Redesigning a nanobody against aldoketomutase

The target is aldoketomutase from Mycobacteriales: MTVQESGAPTLLSLTALRVADLERSAEFYTRGCGFAHDKDLDTPTFRASIVRAGAAGLELVVPTGIEGETPHEHGNMFVKIVLNTDDVRERMADACRHGGVEEAPATELEAYGMVIGTVRDPDGYLVEFVQRG

The starting nanobody, numbered sequentially like the target, is: QVQLQESGGGLVQPGGSLRLSCAASGYTSGPYNMNWVRQAPGEGREWVSGISWSSGYTYYADSVKGRFTIARDNVKNTLYLLMDSLKSDDTAVYYCARFDYDRSTRRVKEYWGQGTQVTVSS

Modelled complex:
């Protein structure tokens, strides 16, 4: 991958996801998906764990107080998280070991030179693993 | 509502074999994995083996590879763990765990059995 450096480029840093159980989700993304733990936040209105795959990452958020008692509502607009990996089958096995559920098995898409499979994270977020070549 | 019941535990000598069973009942609207997880006295839970139910892909912890085999019987809706070459440090309560993606709530739900004791001692 070639990155063109400029003075102060805009980079995608974090996407925040509401989760039901911070420790469970952090385990899924770190031990299951290969993210690295960055830091934890504990504020008056939420707790969070930041986990990263390279420079970009996820902020896993548990709201607290009254907001924390509100049921999760996923809606239909957020479709999936896509992760590149060198070994889709191995990564999906780790994800399922650490709280995920396989939705679609690793499948070769020869027209695109890819292997793709999907896993639901503990809160039902869809994670797609992609291996090129 | 999914219900899980383990059986087949017992006392066995080192080098021996056991077959654990997990009978599953109940309905789910989406895909699921089934797992064996064990807990030795005074220890945390240790994942042992799992299977993605629809695809049949199996996976194992390094500590049990080559000795344990996970298998399913779709007709009986039963999960098995065939344990060979048992060692004293395999002594634990073995739990059947099922992680379902429930399409109605759009969440993964966990179901656990009550466990079955495996004791490996001379």
């Amino acid at each position: 991958m070639t990155v063109q450096e400029s003075g102060a480029p805009t980079l995608l840093s974090l996407t925040a996801l509401r989760v039901a159980d911070l420790e469970r989700s952090a385990e899924f993304y770190t031990r299951g998906c290969g993210f690295a733990h960055d830091k934890d936040l504990d504020t008056p209105t939420f707790r969070a764990s930041i986990v990263r795959a390279g420079a970009a990452g996820l902020e896993l958020v548990v709201p607290t107080g009254i907001e924390g008692e509100t049921p999760h509502e996923h809606g239909n607009m957020f479709v999936k998280i896509v992760l590149n990996t060198d070994d889709v089958r191995e990564r999906m096995a780790d994800a399922c070991r650490h709280g995920g559920v396989e939705e679609a098995p690793a499948t070769e898409l020869e027209a695109y030179g890819m292997v793709i499979g999907t896993v639901r994270d503990p809160d039902g977020y869809l994670v797609e693993f992609v291996q090129r070549g | 509502q999914v219900q899980l019941q383990e059986s087949g535990g017992g006392l066995v000598q080192p080098g021996g074999s056991l077959r654990l069973s997990c009978a599953a009942s109940g309905y789910t609207s989406g895909p699921y994995n089934m797992n064996w997880v064990r807990q030795a006295p005074g220890e945390g839970r240790e994942w042992v083996s799992g299977i993605s139910w629809s695809s049949g892909y199996t996976y194992y912890a390094d500590s049990v590879k080559g000795r344990f085999t996970i298998a399913r019987d779709n007709v009986k809706n039963t999960l098995y763990l065939l344990m060979d070459s048992l060692k004293s440090d395999d002594t634990a309560v073995y739990y059947c765990a099922r992680f379902d993606y429930d399409r109605s709530t759009r969440r993964v739900k966990e179901y656990w059995g009550q466990g079955t004791q495996v004791t490996v001692s001379s």

All structures and changes in binding described here are computed predictions, not measurements.

The first design makes the replacements Y101W and V108F in the binder's CDR3. Y101 rests against target V101, R120 and G124, while V108 touches target V101 and P122 and shares a backbone hydrogen bond with the latter. How does predicted affinity change? It falls sharply. No reliable bound arrangement emerges, so crowding by the larger rings is only a possible explanation. The starting nanobody remains the incumbent, the best design so far and the base for the next.

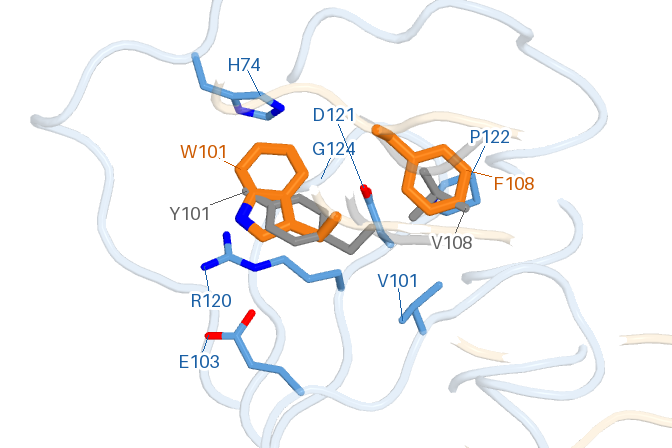
V108F and Y101W are shown near target V101, R120 and P122, with old side chains gray, new ones orange and target residues blue. In every panel, a dashed line is a polar contact in that particular model; the text goes by what most predictions agree on, which may be fewer bonds.

Suppose S52K replaces a CDR2 serine lying against target E102, and Y101I removes the ring beside target R120. Is this design likely to gain or lose affinity? It is predicted to lose a great deal. Lysine near glutamate looks attractive, but the binder cannot be placed with confidence, and either replacement could be responsible.

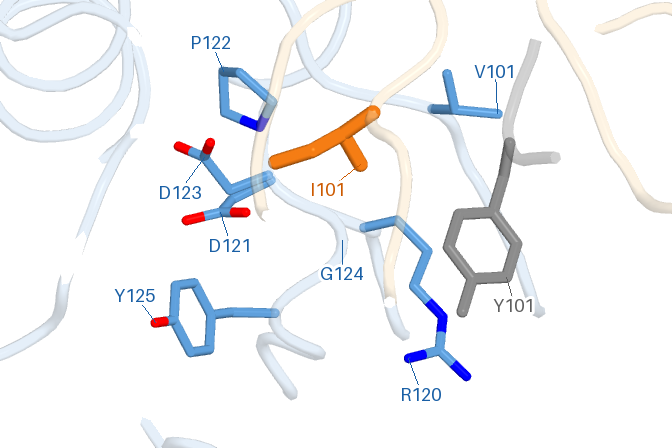
Y101I is overlaid on the incumbent's pose near target V101, R120 and G124.

Now take N33I, S55H and R107N. In CDR1, N33 touches target C96 and V101 and hydrogen-bonds to the backbone of G100 and E102. Binder S55 bonds to target E102 and touches P105, while binder R107 meets target H72. Does this design bind more tightly than the incumbent? No, it is predicted to bind far less tightly, and its position is uncertain. Isoleucine cannot make asparagine's side-chain hydrogen bonds, which may contribute.

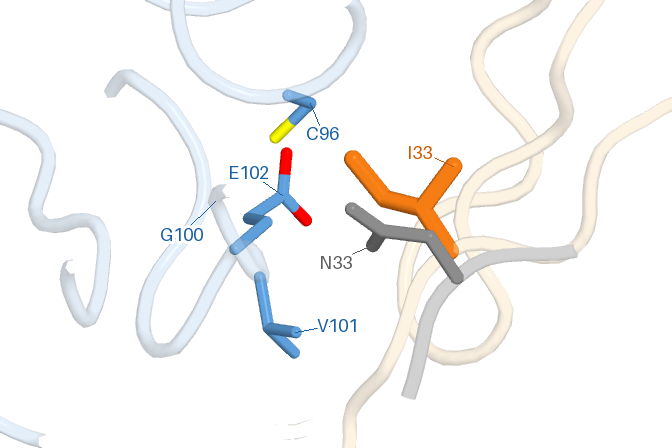
N33I is overlaid on the incumbent's pose beside target C96, G100, V101 and E102.

S52A trims the serine beside target E102, and F99S removes a CDR3 ring resting on target G99. Would the binder fare better or worse? Better, by prediction, and both replacements are carried forward. A52 still touches target E102, while S99 only grazes target G100 and V101. Perhaps the smaller residues let the surfaces settle together, though the contacts offer no clear explanation.

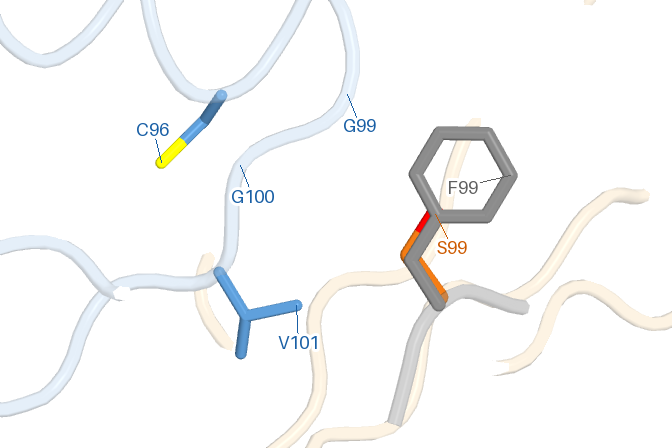
F99S is shown with target C96, G99, G100 and V101.

The next design combines Y57S, V108M and E110Y. Y57 leans on target R89, V108 sits against target V101 and P122, and E110 has no stable partner in the incumbent. What is the expected outcome? Binding probably improves, and this becomes the incumbent.

S57 hydrogen-bonds to target E102, as the binder's unchanged Y59 now does too. M108 gives up the backbone bond to target P122 but reaches across V101 and D121 through G124. Y110 lies against target G99 and bonds to its backbone. Elsewhere, binder R107 gains a bond to the backbone of target H72, and binder N33 loses its bond to target G100. Flexible methionine and the new hydrogen bonds plausibly improve the fit, but no single replacement can take the credit.

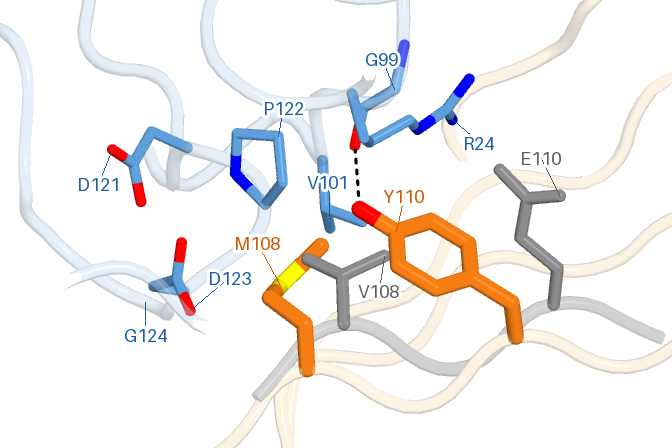
V108M and E110Y are shown with target R24, G99, V101 and D121 through G124.

S99V enlarges the serine that skims target G100 and V101, and Y110H replaces the tyrosine bonded to target G99. Do they bring about stronger binding? No, predicted binding weakens. V99 settles against target V101, but H110 loses target G99 and only brushes R24. The added nonpolar contact may not make up for what the longer tyrosine supplies.

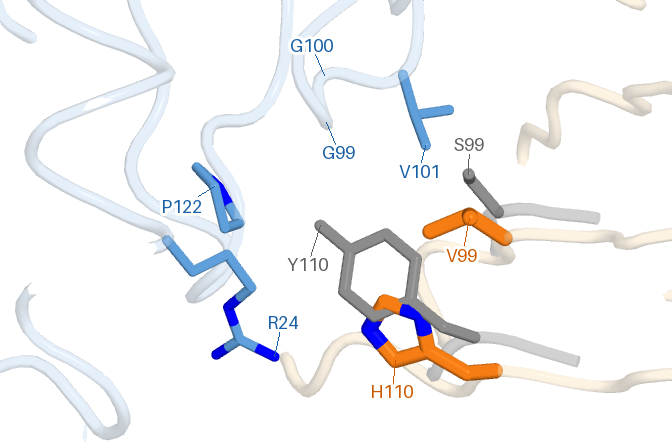
Y110H and S99V appear beside target R24, G99, G100 and V101.

Consider Y59W with R103Y. Y59 covers target A93 and C96 and bonds to E102, while R103 forms a salt bridge with target E103 but sits near the similarly charged target R120. What happens to predicted affinity? It rises, and both replacements join the incumbent. W59 covers the same helical patch without the hydrogen bond, Y103 rests against target E103, and binder N33 regains its bond to target G100. A broader ring on the helix, relief of charge repulsion, or both may outweigh the lost polar contacts.

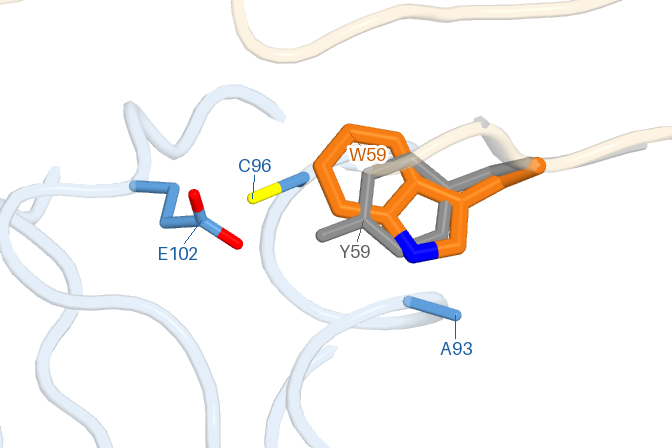
Y59W is shown with target A93, C96 and E102.

S55H and M108E alter the serine bonded to target E102 and the methionine spanning target V101 and D121 through D123. Is a gain or a loss of affinity more likely? A large loss is predicted, with no dependable model of the complex. Glutamate would bring negative charge to a partly nonpolar patch flanked by aspartates. However, S55H also appears in an earlier poor design and may share the blame.

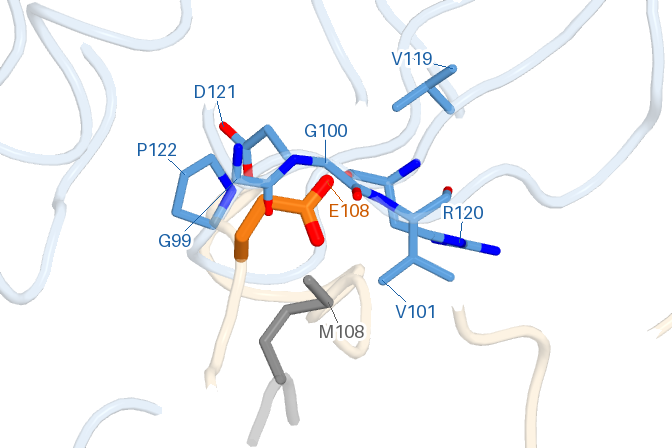
M108E is overlaid on the incumbent's pose near target V101, D121 and P122.

Binder A52 touches target E102, and binder S57 hydrogen-bonds to it. Does a design with A52N and S57Y bind more tightly? No, the prediction is much looser binding. N52 bonds to the backbone of target E102, but binder N33 loses its own bond there, and Y57 leaves that glutamate for a faint contact with target R89. The larger residues seem to disrupt an existing network.

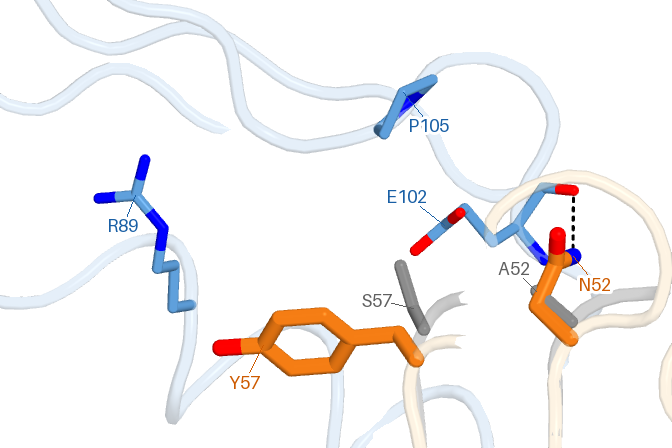
A52N and S57Y are shown with target R89, E102 and P105.

A52S, S57Y and M108V restore starting residues, the first two beside target E102 and the third where methionine spans target V101 and D121 through D123. Would binding be better or worse? Worse, according to the prediction. S52 adds a hydrogen bond to target E102, but Y57 loses one, and V108 reaches only target V101 and P122. That shorter reach may matter. Both designs that restore Y57 do poorly, which suggests a preference for serine without isolating it.

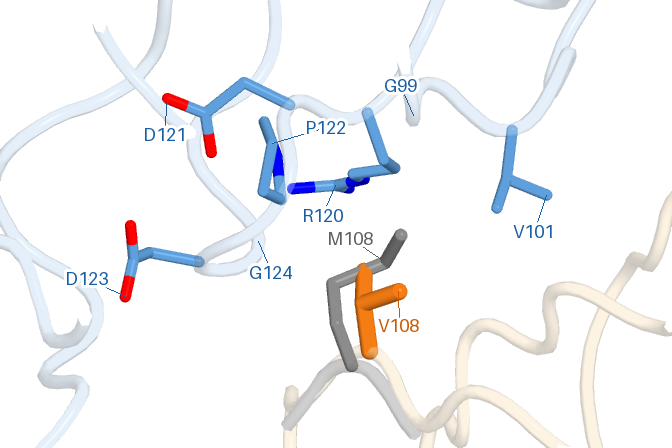
M108V is shown among target V101, D121, P122 and D123.

M108H and Y110Q replace that same methionine and the tyrosine that now touches target R24, G99 and P122. What should we expect? Binding is probably greatly diminished. H108 keeps only target V101 and P122, and Q110 finds no lasting partner. These more polar side chains appear to cover the surface less well.

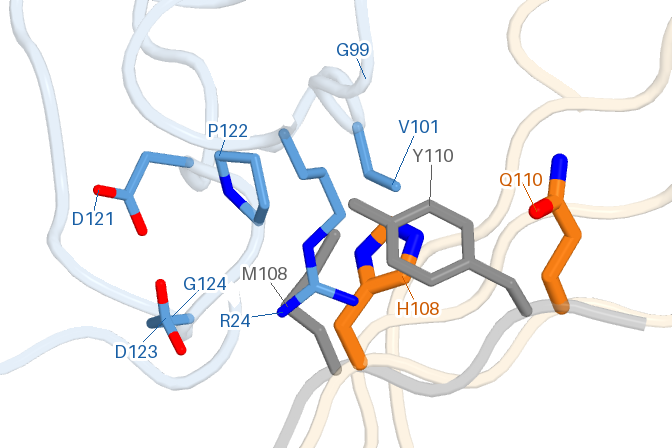
M108H and Y110Q appear with target R24, G99, V101 and P122.

In CDR1, Y32V changes a residue that scarcely reaches target V101, and N33R replaces the asparagine bonded to the backbone of target G100 and E102. Does stronger binding result? No, predicted binding weakens severely, and no trustworthy placement is found. Arginine may be too long for a site so close to the target's backbone, although losing Y32 could also reshape the binder's loop.

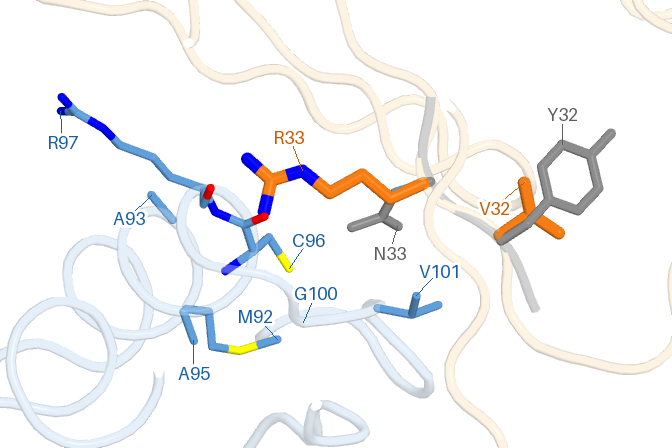
N33R and Y32V are overlaid on the incumbent's pose near target C96, R97, G100 and V101.

M108I puts a branched side chain where methionine lies along target V101 and D121 through D123, and Y110T shortens the residue bonded to target G99. How does predicted affinity respond? It drops steeply, leaving the contacts unresolved. Isoleucine is still hydrophobic and threonine still has a hydroxyl, so shape and reach probably matter as well as chemical class.

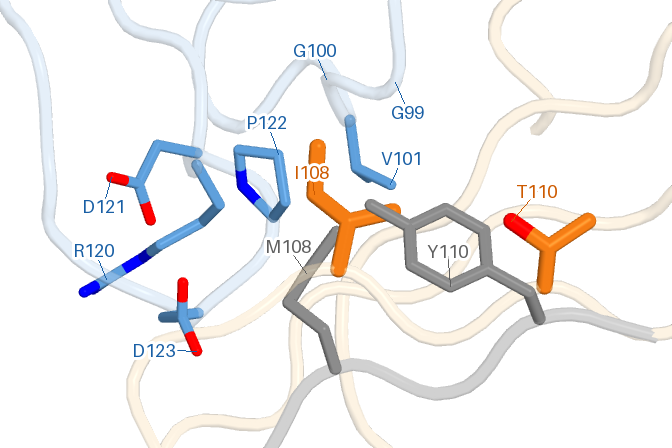
M108I and Y110T are overlaid on the incumbent's pose near target G99, V101 and P122.

Y101R replaces a tyrosine that bonds to target R120 and touches G124, while Y110D replaces the one against target R24, G99 and P122. Is affinity likely to be gained or lost? A loss is predicted. D110 forms a salt bridge with target R24 but gives up G99 and P122, and R101 places its positive charge beside target R120. Binder P31 also loses touch with target V101 and E103. Repulsion and reduced packing may outweigh the new ion pair.

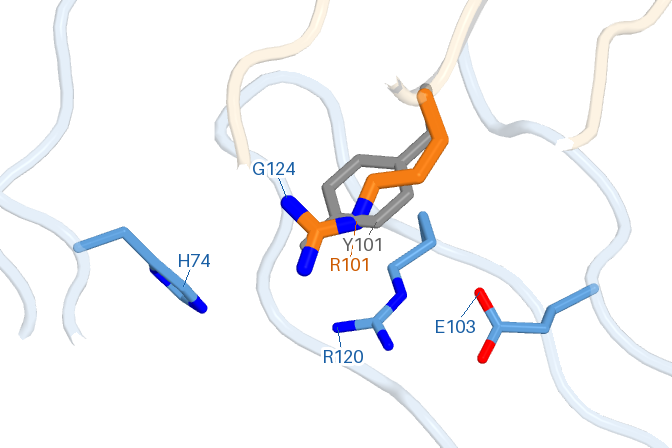
Y101R is shown with target H74, E103, R120 and G124.

Another design combines N33V, W59Y and R106G. N33 bonds to the backbone of target G100 and E102, W59 covers target A93 and C96, and R106 runs along target H74 through N76, bonding to the backbone of G75. Does it bind more tightly than the incumbent? No, far less tightly in the prediction, with no convincing complex. Valine and glycine cannot make side-chain hydrogen bonds, and tyrosine is a smaller ring than tryptophan, so any of them could contribute.

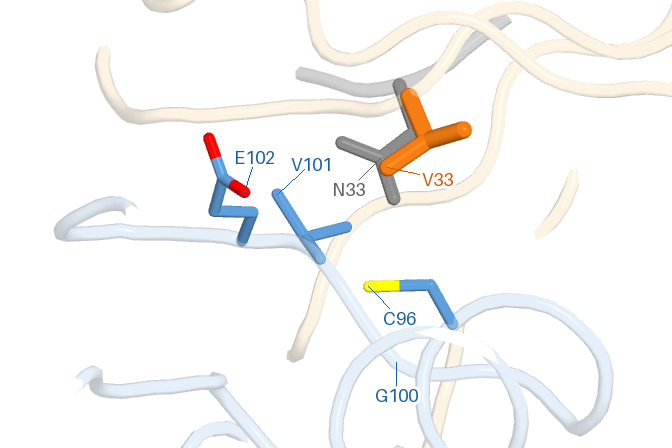
N33V is overlaid on the incumbent's pose beside target C96, G100, V101 and E102.

The best design overall carries S52A, Y57S, Y59W, F99S, R103Y, V108M and E110Y, and is predicted to bind far better than the starting nanobody. Its sequence is: QVQLQESGGGLVQPGGSLRLSCAASGYTSGPYNMNWVRQAPGEGREWVSGIAWSSGSTWYADSVKGRFTIARDNVKNTLYLLMDSLKSDDTAVYYCARSDYDYSTRRMKYYWGQGTQVTVSS

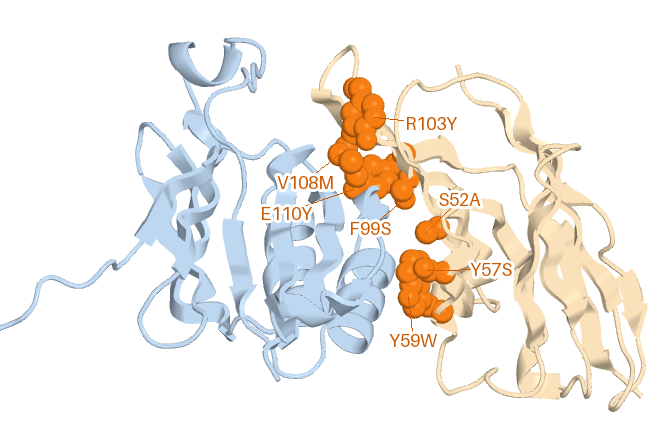
The final complex shows the target in pale blue and the binder in pale orange, with side chains that differ from the start as orange spheres.

The predictions favor small residues along the target's G100 to E102 stretch: binder N33 bonding to the backbone, S55 and S57 bonding to the glutamate, and compact A52 and S99 nearby. Around these they favor larger, uncharged side chains, with W59 on target A93 and C96, Y101 against target R120, Y103 against target E103, flexible M108 across target V101 and D121 through D123, and Y110 reaching target G99. The best design also keeps binder W47 on target R97, and binder R106 and R107 along the target's H72 to N76 loop.

Designs fare worse in the predictions when they replace binder N33, Y101, M108 or Y110, or put bulkier residues at binder positions 52, 55 and 57. Positive charge beside target R120 and negative charge near target D121 and D123 also look best avoided. Since every design changes several residues at once, these preferences are firmer as a combination than at any single position.